# Side-chain changes in a minibinder against urease accessory protein UreD

Target, UreD: MTAAGVRATARIGARGDGRGGTSLPVLEGEGPLALRRTRASGSEARVMLVGAMSGPLGGDHFTVEATVAAGARLHVGSAAATIALPGQAKGEARYDVLLDVAAGGELRWLPEQLISAGGSELYVSTRIDLEPGARLVFREEQVLGRVGEEPGRLTSRLTLRIGGRAVLDQELACGPGAPGGWDGPAVLGGHRALGQLVVVRPEFEREPVRARLLGESAALTPLGGAAALVTALAPDALLLRRVLDEALSSLG

Starting binder, 66 residues: GAKELIKTIKDVIKKYSKIPNYFLQLKYMKQEEKLKKGKADEKELREVLESLLKFLGVDKSKVKIN

Predicted structure:
Amino acid sequence: MTAAGVRATARIGARGDGRGGTSLPVLEGEGPLALRRTRASGSEARVMLVGAMSGPLGGDHFTVEATVAAGARLHVGSAAATIALPGQAKGEARYDVLLDVAAGGELRWLPEQLISAGGSELYVSTRIDLEPGARLVFREEQVLGRVGEEPGRLTSRLTLRIGGRAVLDQELACGPGAPGGWDGPAVLGGHRALGQLVVVRPEFEREPVRARLLGESAALTPLGGAAALVTALAPDALLLRRVLDEALSSLG
Amino acid sequence: GAKELIKTIKDVIKKYSKIPNYFLQLKYMKQEEKLKKGKADEKELREVLESLLKFLGVDKSKVKIN
Repeated sequence: MTAAGVRATARIGARGDGRGGTSLPVLEGEGPLALRRTRASGSEARVMLVGAMSGPLGGDHFTVEATVAAGARLHVGSAAATIALPGQAKGEARYDVLLDVAAGGELRWLPEQLISAGGSELYVSTRIDLEPGARLVFREEQVLGRVGEEPGRLTSRLTLRIGGRAVLDQELACGPGAPGGWDGPAVLGGHRALGQLVVVRPEFEREPVRARLLGESAALTPLGGAAALVTALAPDALLLRRVLDEALSSLG
Repeated sequence: GAKELIKTIKDVIKKYSKIPNYFLQLKYMKQEEKLKKGKADEKELREVLESLLKFLGVDKSKVKIN
């Protein structure tokens, strides 16, 4: 066991360009984390994460940072699903996402799903820091196992602060080696796709969302500040995406 | 009754979740909808509560069920 895991950091910095559009003074990929600016319309800049064909592998530590200044609008997607796989290096892989949005800035973070393949171990941490008056659409989709495959071990933490104030701090561990009961009726209950949508809009202070079910295994929850959370469980990635897309559409 | 079981589930989540977990709310919200229609299932709710206690690592002796 002589191989070491890959450590890589990708960075995106978006600013207003003085003409109602958005420039990307920081657009820095590293190793398996490539970044590509793609065509966009209107005032937004659009960036695609273009990862390695497979990975993160065991022992890898990937970090993606995005900073959106006042007056900027940034859309970040990805070219394909991310597949966590076992590797030669010992240890759990780590994927950190750090998102910062200034007042008057807007971030849409809409990557393709993460697949926790059998035999993999991954810890995902997403930290979102917003100034009051920032706008956010954040989507996270996680699929446990490839078709017909047992899940990998996946621990996922999501934190949101607005004006330095904690609004959301949530962690869930699934798969082999996770705390017992992770697939029981109170938790996943056999579902293999799970997702979250975090929407922050100043308009929610004036007209707060109401807590409600969004079908059989999804819900909308108002959070503190101008934030709303959608949580969803689904049998597969296709149904999960439909639920999250419909939920986002219903919010206007 | 089902109403009391739903409340117990909510209380357990609030008291014993080390870090909040909004995926756990989905199961009692579903049963709350069923309760409004007179269709809540007390057996199912007990199974959810037992599953929840196992997941959170809580001894069921610390939880009172009416």

The site comprised target strands spanning V167–L172, L194–Q196 and A218–L233, flanked by loops at G180–L188 and A211–S217. Binder helix 2 lay across the strands, and helix 3 met the G180–L188 loop. All structures and binding effects described here were computed, not measured.

Each variant was compared with its parent, the best design up to that point. Changes always refer to binder residues.

## 1. Y22W/E33V

In helix 2, Y22 lay against target L168, Q170, T221, L223 and L229, while E33 touched L213. The prediction for Y22W/E33V was a worse binder, and the parent was kept. V33 still touched L213, but W22 lost L168, and binder N21 lost its hydrogen bond to the target E171 backbone. The larger ring may have shifted the helix, although neither change was isolated.

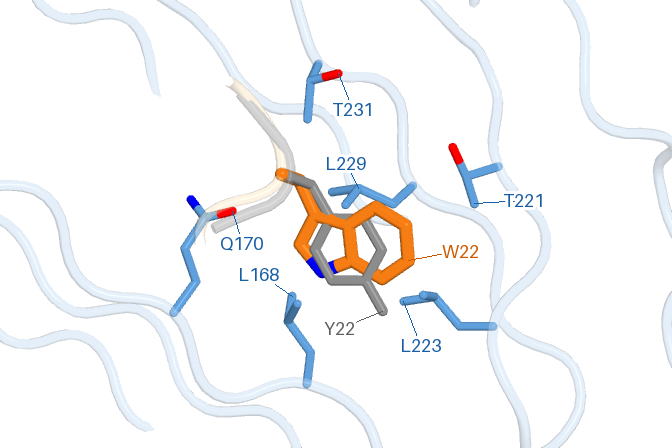
Y22W near target L168, Q170, T221 and L229, with the old side chain gray, the new one orange and target residues blue. Throughout, dashed lines are the polar contacts of just the one model drawn; the text counts only contacts that most of the models share.

## 2. Y22W/K27R

Y22W was paired here with a change at K27, which rested on target P185 and A186. The variant was predicted to bind about as well as the parent and was not adopted. R27 hydrogen-bonded to the backbone of target P185 and V187, while W22 again lost L168 but reached T231. Gains and losses may have cancelled.

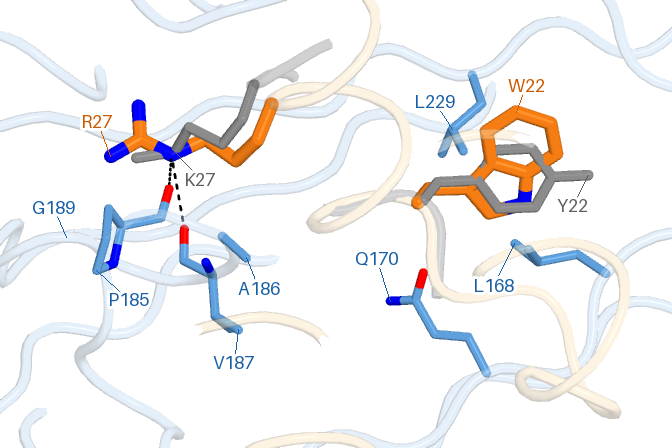
Y22W and K27R with target L168, Q170 and P185–V187.

## 3. Y22S/K27R

The same two positions changed, with serine replacing the tyrosine ring that covered the target strands. Y22S/K27R improved predicted binding and became the parent. S22 kept the backbone hydrogen bond to target Q170 and added hydrogen bonds to Q170, Q196 and T231. Only position 22 differed from variant 2, so serine outperformed tryptophan, probably because a small hydroxyl suited this polar cluster.

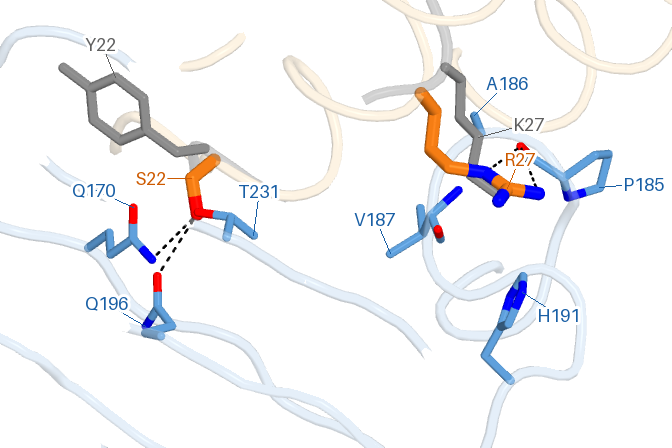
Y22S and K27R with target Q170, Q196, T231 and P185–V187.

## 4. I19V/F23W/L24D/K30R

Loop residue I19 touched target Q170. In helix 2, F23 sat among target L172, L194, Q196, T231 and L233, L24 grazed A186 and V187, and K30 formed a salt bridge with E216. The modelled effect was strongly unfavorable, and the parent was kept. W23 retained the same neighbors, but R30 lost the salt bridge, and V19 and D24 made little contact. Crowding by tryptophan or a charge near the loop backbone could have contributed.

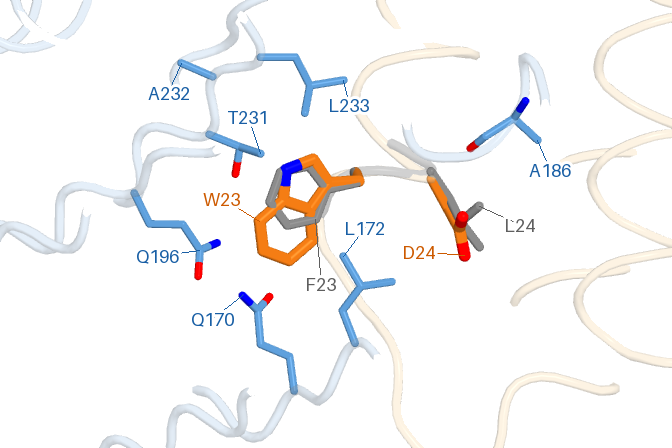
F23W and L24D with target L172, A186, Q196, T231 and L233.

## 5. I19Q/K54E

I19 lay against target Q170, and K54 in helix 3 against G180 and G181. Relative to the parent, I19Q/K54E was predicted to bind better, and both changes were carried forward. Q19 only brushed the target, and E54 kept the glycine contacts. Binder F23 gained target L188, and binder L24 settled onto A186. The contacts of the changed residues did not explain the gain.

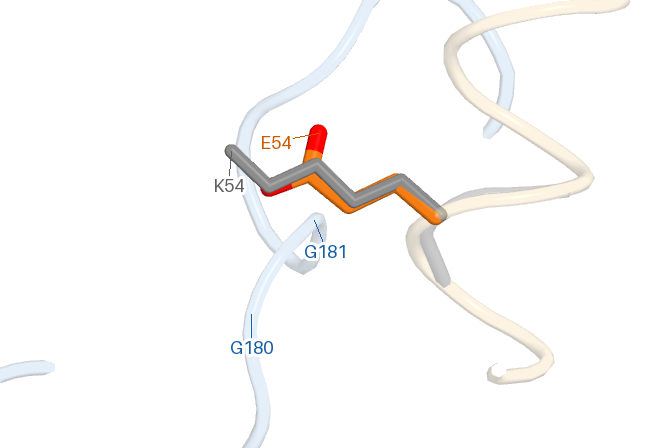
K54E beside target G180 and G181.

## 6. I6V/I13M/Q19E/D59P

Q19 grazed target D169 and Q170, whereas I6 and I13 in helix 1 and loop residue D59 had no stable target contact. The model indicated no change in binding, and the parent remained. E19 barely reached D169 and the other three stayed off the interface, which probably accounted for the tolerance.

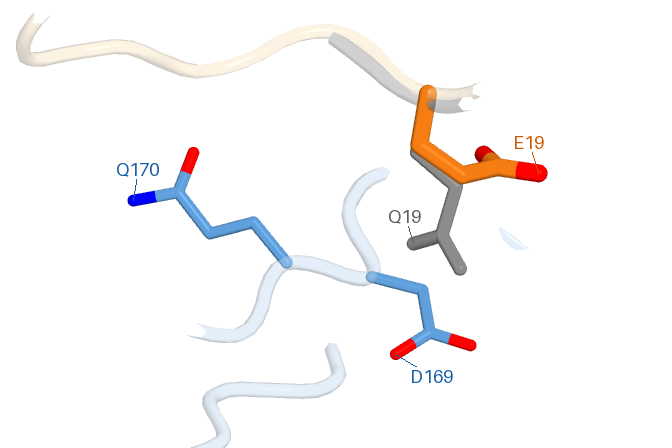
Q19E beside target D169 and Q170.

## 7. L24N/S51D

L24 touched target A186. S51, in helix 3, lay along target G184–A186 and hydrogen-bonded to the A186 backbone. The variant was expected to bind about as avidly as the parent and was not adopted. N24 formed its own hydrogen bond to that backbone, D51 added G181, and binder Q19 bonded to the backbone of target V167 and D169. These extra bonds may only have repaid the cost of removing polar groups from water.

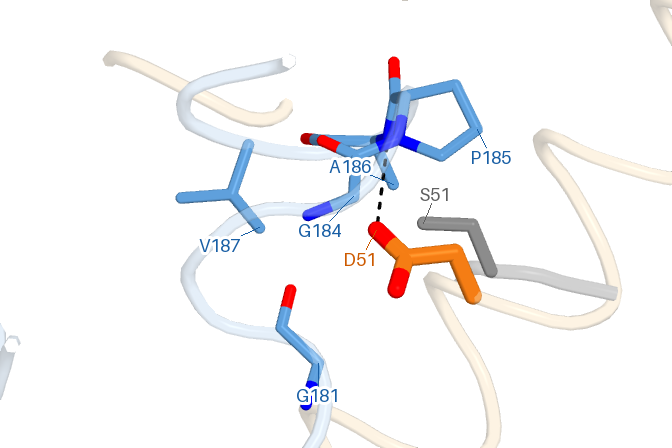
S51D against target G181 and G184–V187.

## 8. L24N/Q25I/R27A/S51D

The preceding pair was combined with changes at Q25, which grazed target T221, and R27, which bonded to the P185 and V187 backbone. The combination improved computed binding and became the parent. The new contacts of variant 7 reappeared, I25 stayed marginal, and A27 touched only A186. The arginine's hydrogen bonds and the salt bridge from binder K30 were both lost, so neither appeared essential. Comparison with variant 7 pointed to Q25I, R27A or both, perhaps because alanine left more room for the target loop.

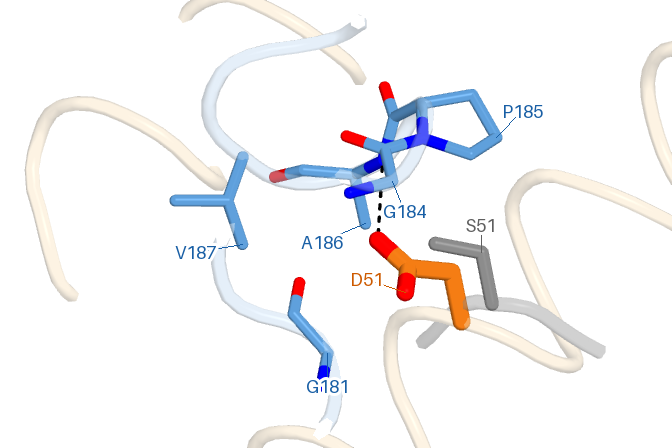
S51D in the four-change variant, with target G181 and G184–V187.

## 9. E54R/F55E

In helix 3, E54 touched target G180 and G181, and F55 packed against L172, G181 and V187. The predicted effect was unfavorable, and the parent was kept. R54 retained only G180. E55 made a backbone hydrogen bond to G180 but lost L172 and G181. A carboxylate was probably a poor substitute for a ring on this nonpolar patch, though E54R may also have mattered.

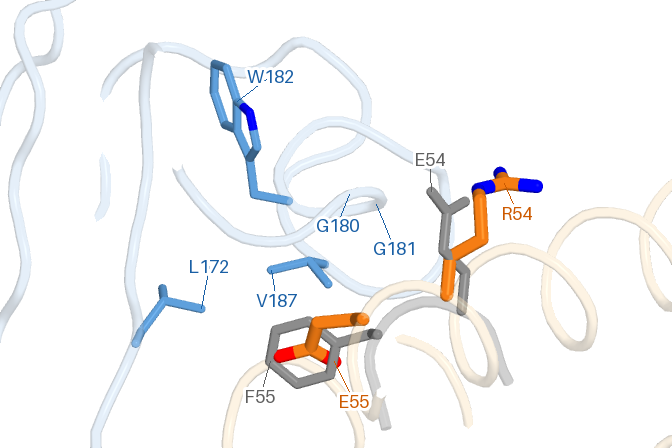
F55E and E54R with target L172, G180–W182 and V187.

## 10. F23R/A27L

F23 filled a largely hydrophobic pocket lined by target L172, V187, L188, L194, Q196, T231 and L233, and A27 touched A186. Against the parent, F23R/A27L was predicted to bind far worse and was discarded. The variant could not be placed reliably on the target, so its contacts were unknown. Burying a charge in the pocket was a plausible cause, but the added bulk at position 27 could not be excluded.

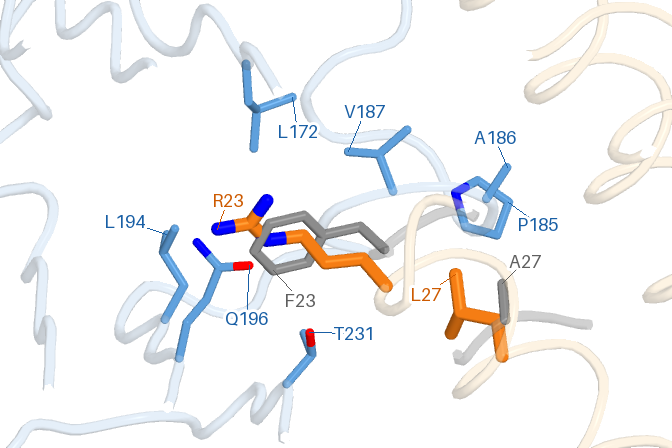
F23R and A27L with target L172, P185–V187, L194, Q196 and T231.

## 11. F23Y/K30E

The pocket residue F23 changed together with K30, by now only loosely near target L213, E216 and S217. The prediction was essentially unchanged binding, and the parent stayed. Y23 lost L194 and Q196 but kept the rest of the pocket, and E30 remained peripheral. The pocket apparently accepted a similar ring, and the charge at position 30 seemed to matter little.

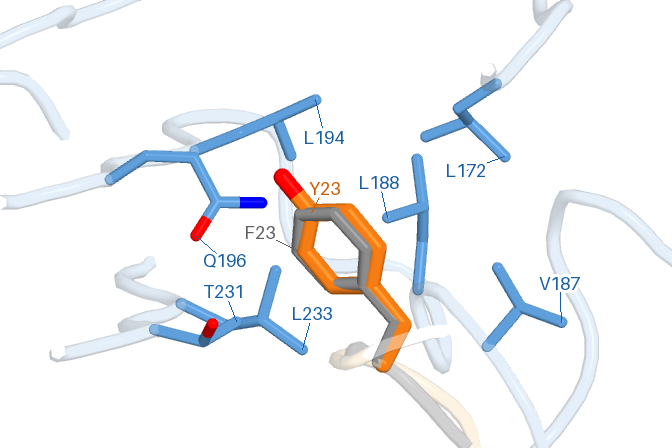
F23Y among target L172, V187, L188, L194, Q196, T231 and L233.

## 12. E33P/E54D

E33 rested on target L213, and E54 on G180 and G181. The variant was predicted to bind much less avidly than the parent and was dropped. Both new residues nearly lost touch with the target, and binder Q19 lost its bond to V167. Proline, lacking a backbone NH, may have distorted helix 2, while aspartate may have been too short to cover the glycines.

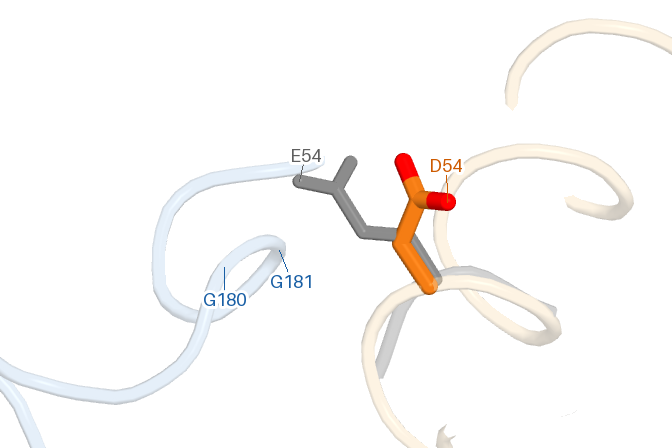
E54D beside target G180 and G181.

## 13. E47F/D51H/L52Y/F55N

All four positions lay in helix 3. E47 grazed target P185, D51 bonded to the A186 backbone, L52 touched A186, and F55 covered L172, G181 and V187. The set greatly weakened predicted binding and was not kept. F47 gained packing against P185, but H51 lost the hydrogen bond, and Y52 and N55 had no persistent contact. Binder Q19 also lost its strand contacts, suggesting that the whole binder had shifted.

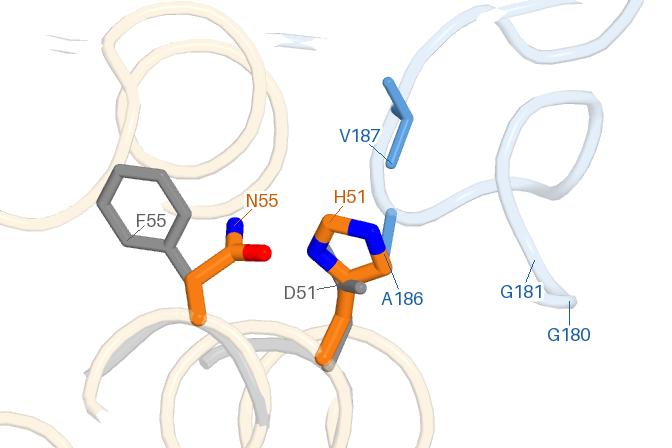
D51H and F55N with target G180, G181, A186 and V187, the old binder superimposed on the new pose.

## 14. L26I/V48L

L26 in helix 2 lay against target S217–A219 and L233, and V48 in helix 3 against P185 and A186. The computed effect was strongly unfavorable, and the parent was retained. L48 kept its partners, whereas I26 gave up A219 and L233 and reached T231. Binder F23, M29 and D51 also lost contacts. Branching near the backbone at 26, or extra bulk at 48, may have disturbed a close fit.

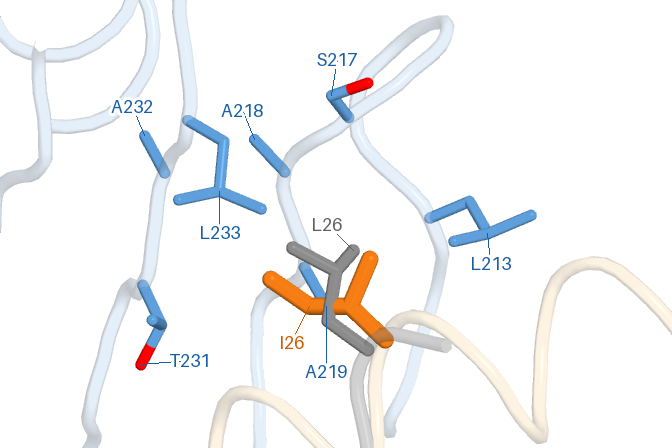
L26I with target S217–A219, T231 and L233.

## 15. N24E/F55T

N24 hydrogen-bonded to the target A186 backbone, and F55 packed against L172, G181 and V187. Compared with the parent, N24E/F55T was expected to bind far worse and was set aside. E24 lost the hydrogen bond, possibly because glutamate lacks asparagine's side-chain donor. T55 touched only G181. As in variants 9 and 13, replacing the ring removed the L172 contact, which probably contributed.

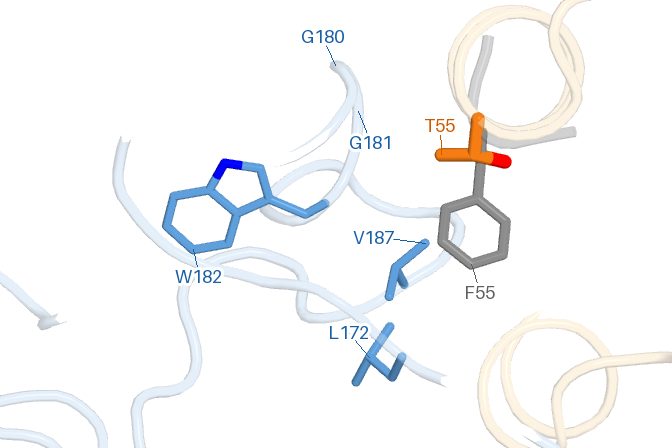
F55T with target L172, G180–W182 and V187.

## 16. I6V/S17Q

Neither I6 in helix 1 nor loop residue S17 had lasting contact with the target. The model showed no appreciable change in binding, and the parent was kept. Both replacements also stayed clear of the target, consistent with that result.

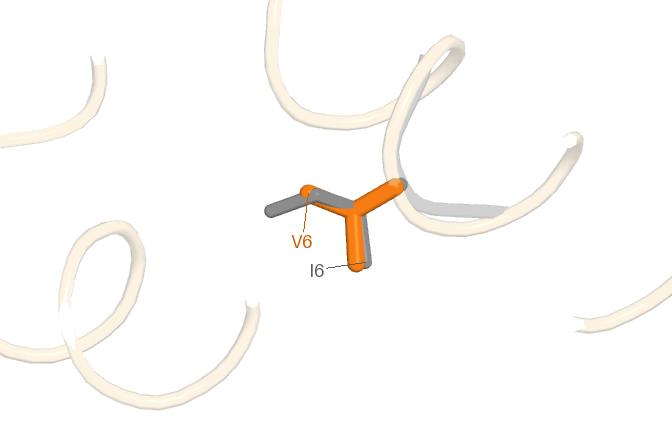
I6V, with no target residue near enough to be drawn.

## Final design and requirements of the site

Variant 8 was the best design: GAKELIKTIKDVIKKYSKQPNSFNILAYMKQEEKLKKGKADEKELREVLEDLLEFLGVDKSKVKIN

It differed from the start by I19Q/Y22S/L24N/Q25I/K27A/S51D/K54E. It was predicted to bind far better, with a confidently modelled interface.

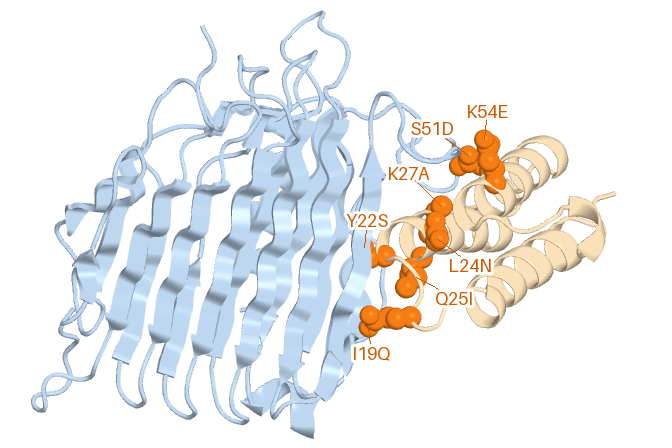
The final complex, with the target pale blue, the binder pale orange and side chains that differ from the start shown as orange spheres.

The predictions favored a hydrophobic core of binder F23 in the target pocket around L172, L194 and L233, L26 against S217–A219, and F55 over L172 and V187. Tyrosine was tolerated at 23. Binder M29 and E33 covered target L213, while A27, V48 and L52 fitted against A186.

Around this core, they favored a small hydroxyl at 22 for target Q170, Q196 and T231. Binder Q19, N24 and D51 supplied hydrogen bonds to exposed target backbone, although these alone brought no predicted gain, and E54 lay over G180 and G181. Position 30 and the noncontacting positions tested appeared permissive.

The changes to avoid were tryptophan or arginine at 23, polar replacements of F55, proline in helix 2, acidic residues at 24, and reshaping of L26 or V48. Each was tested only alongside other changes, so these cautions remained inferences.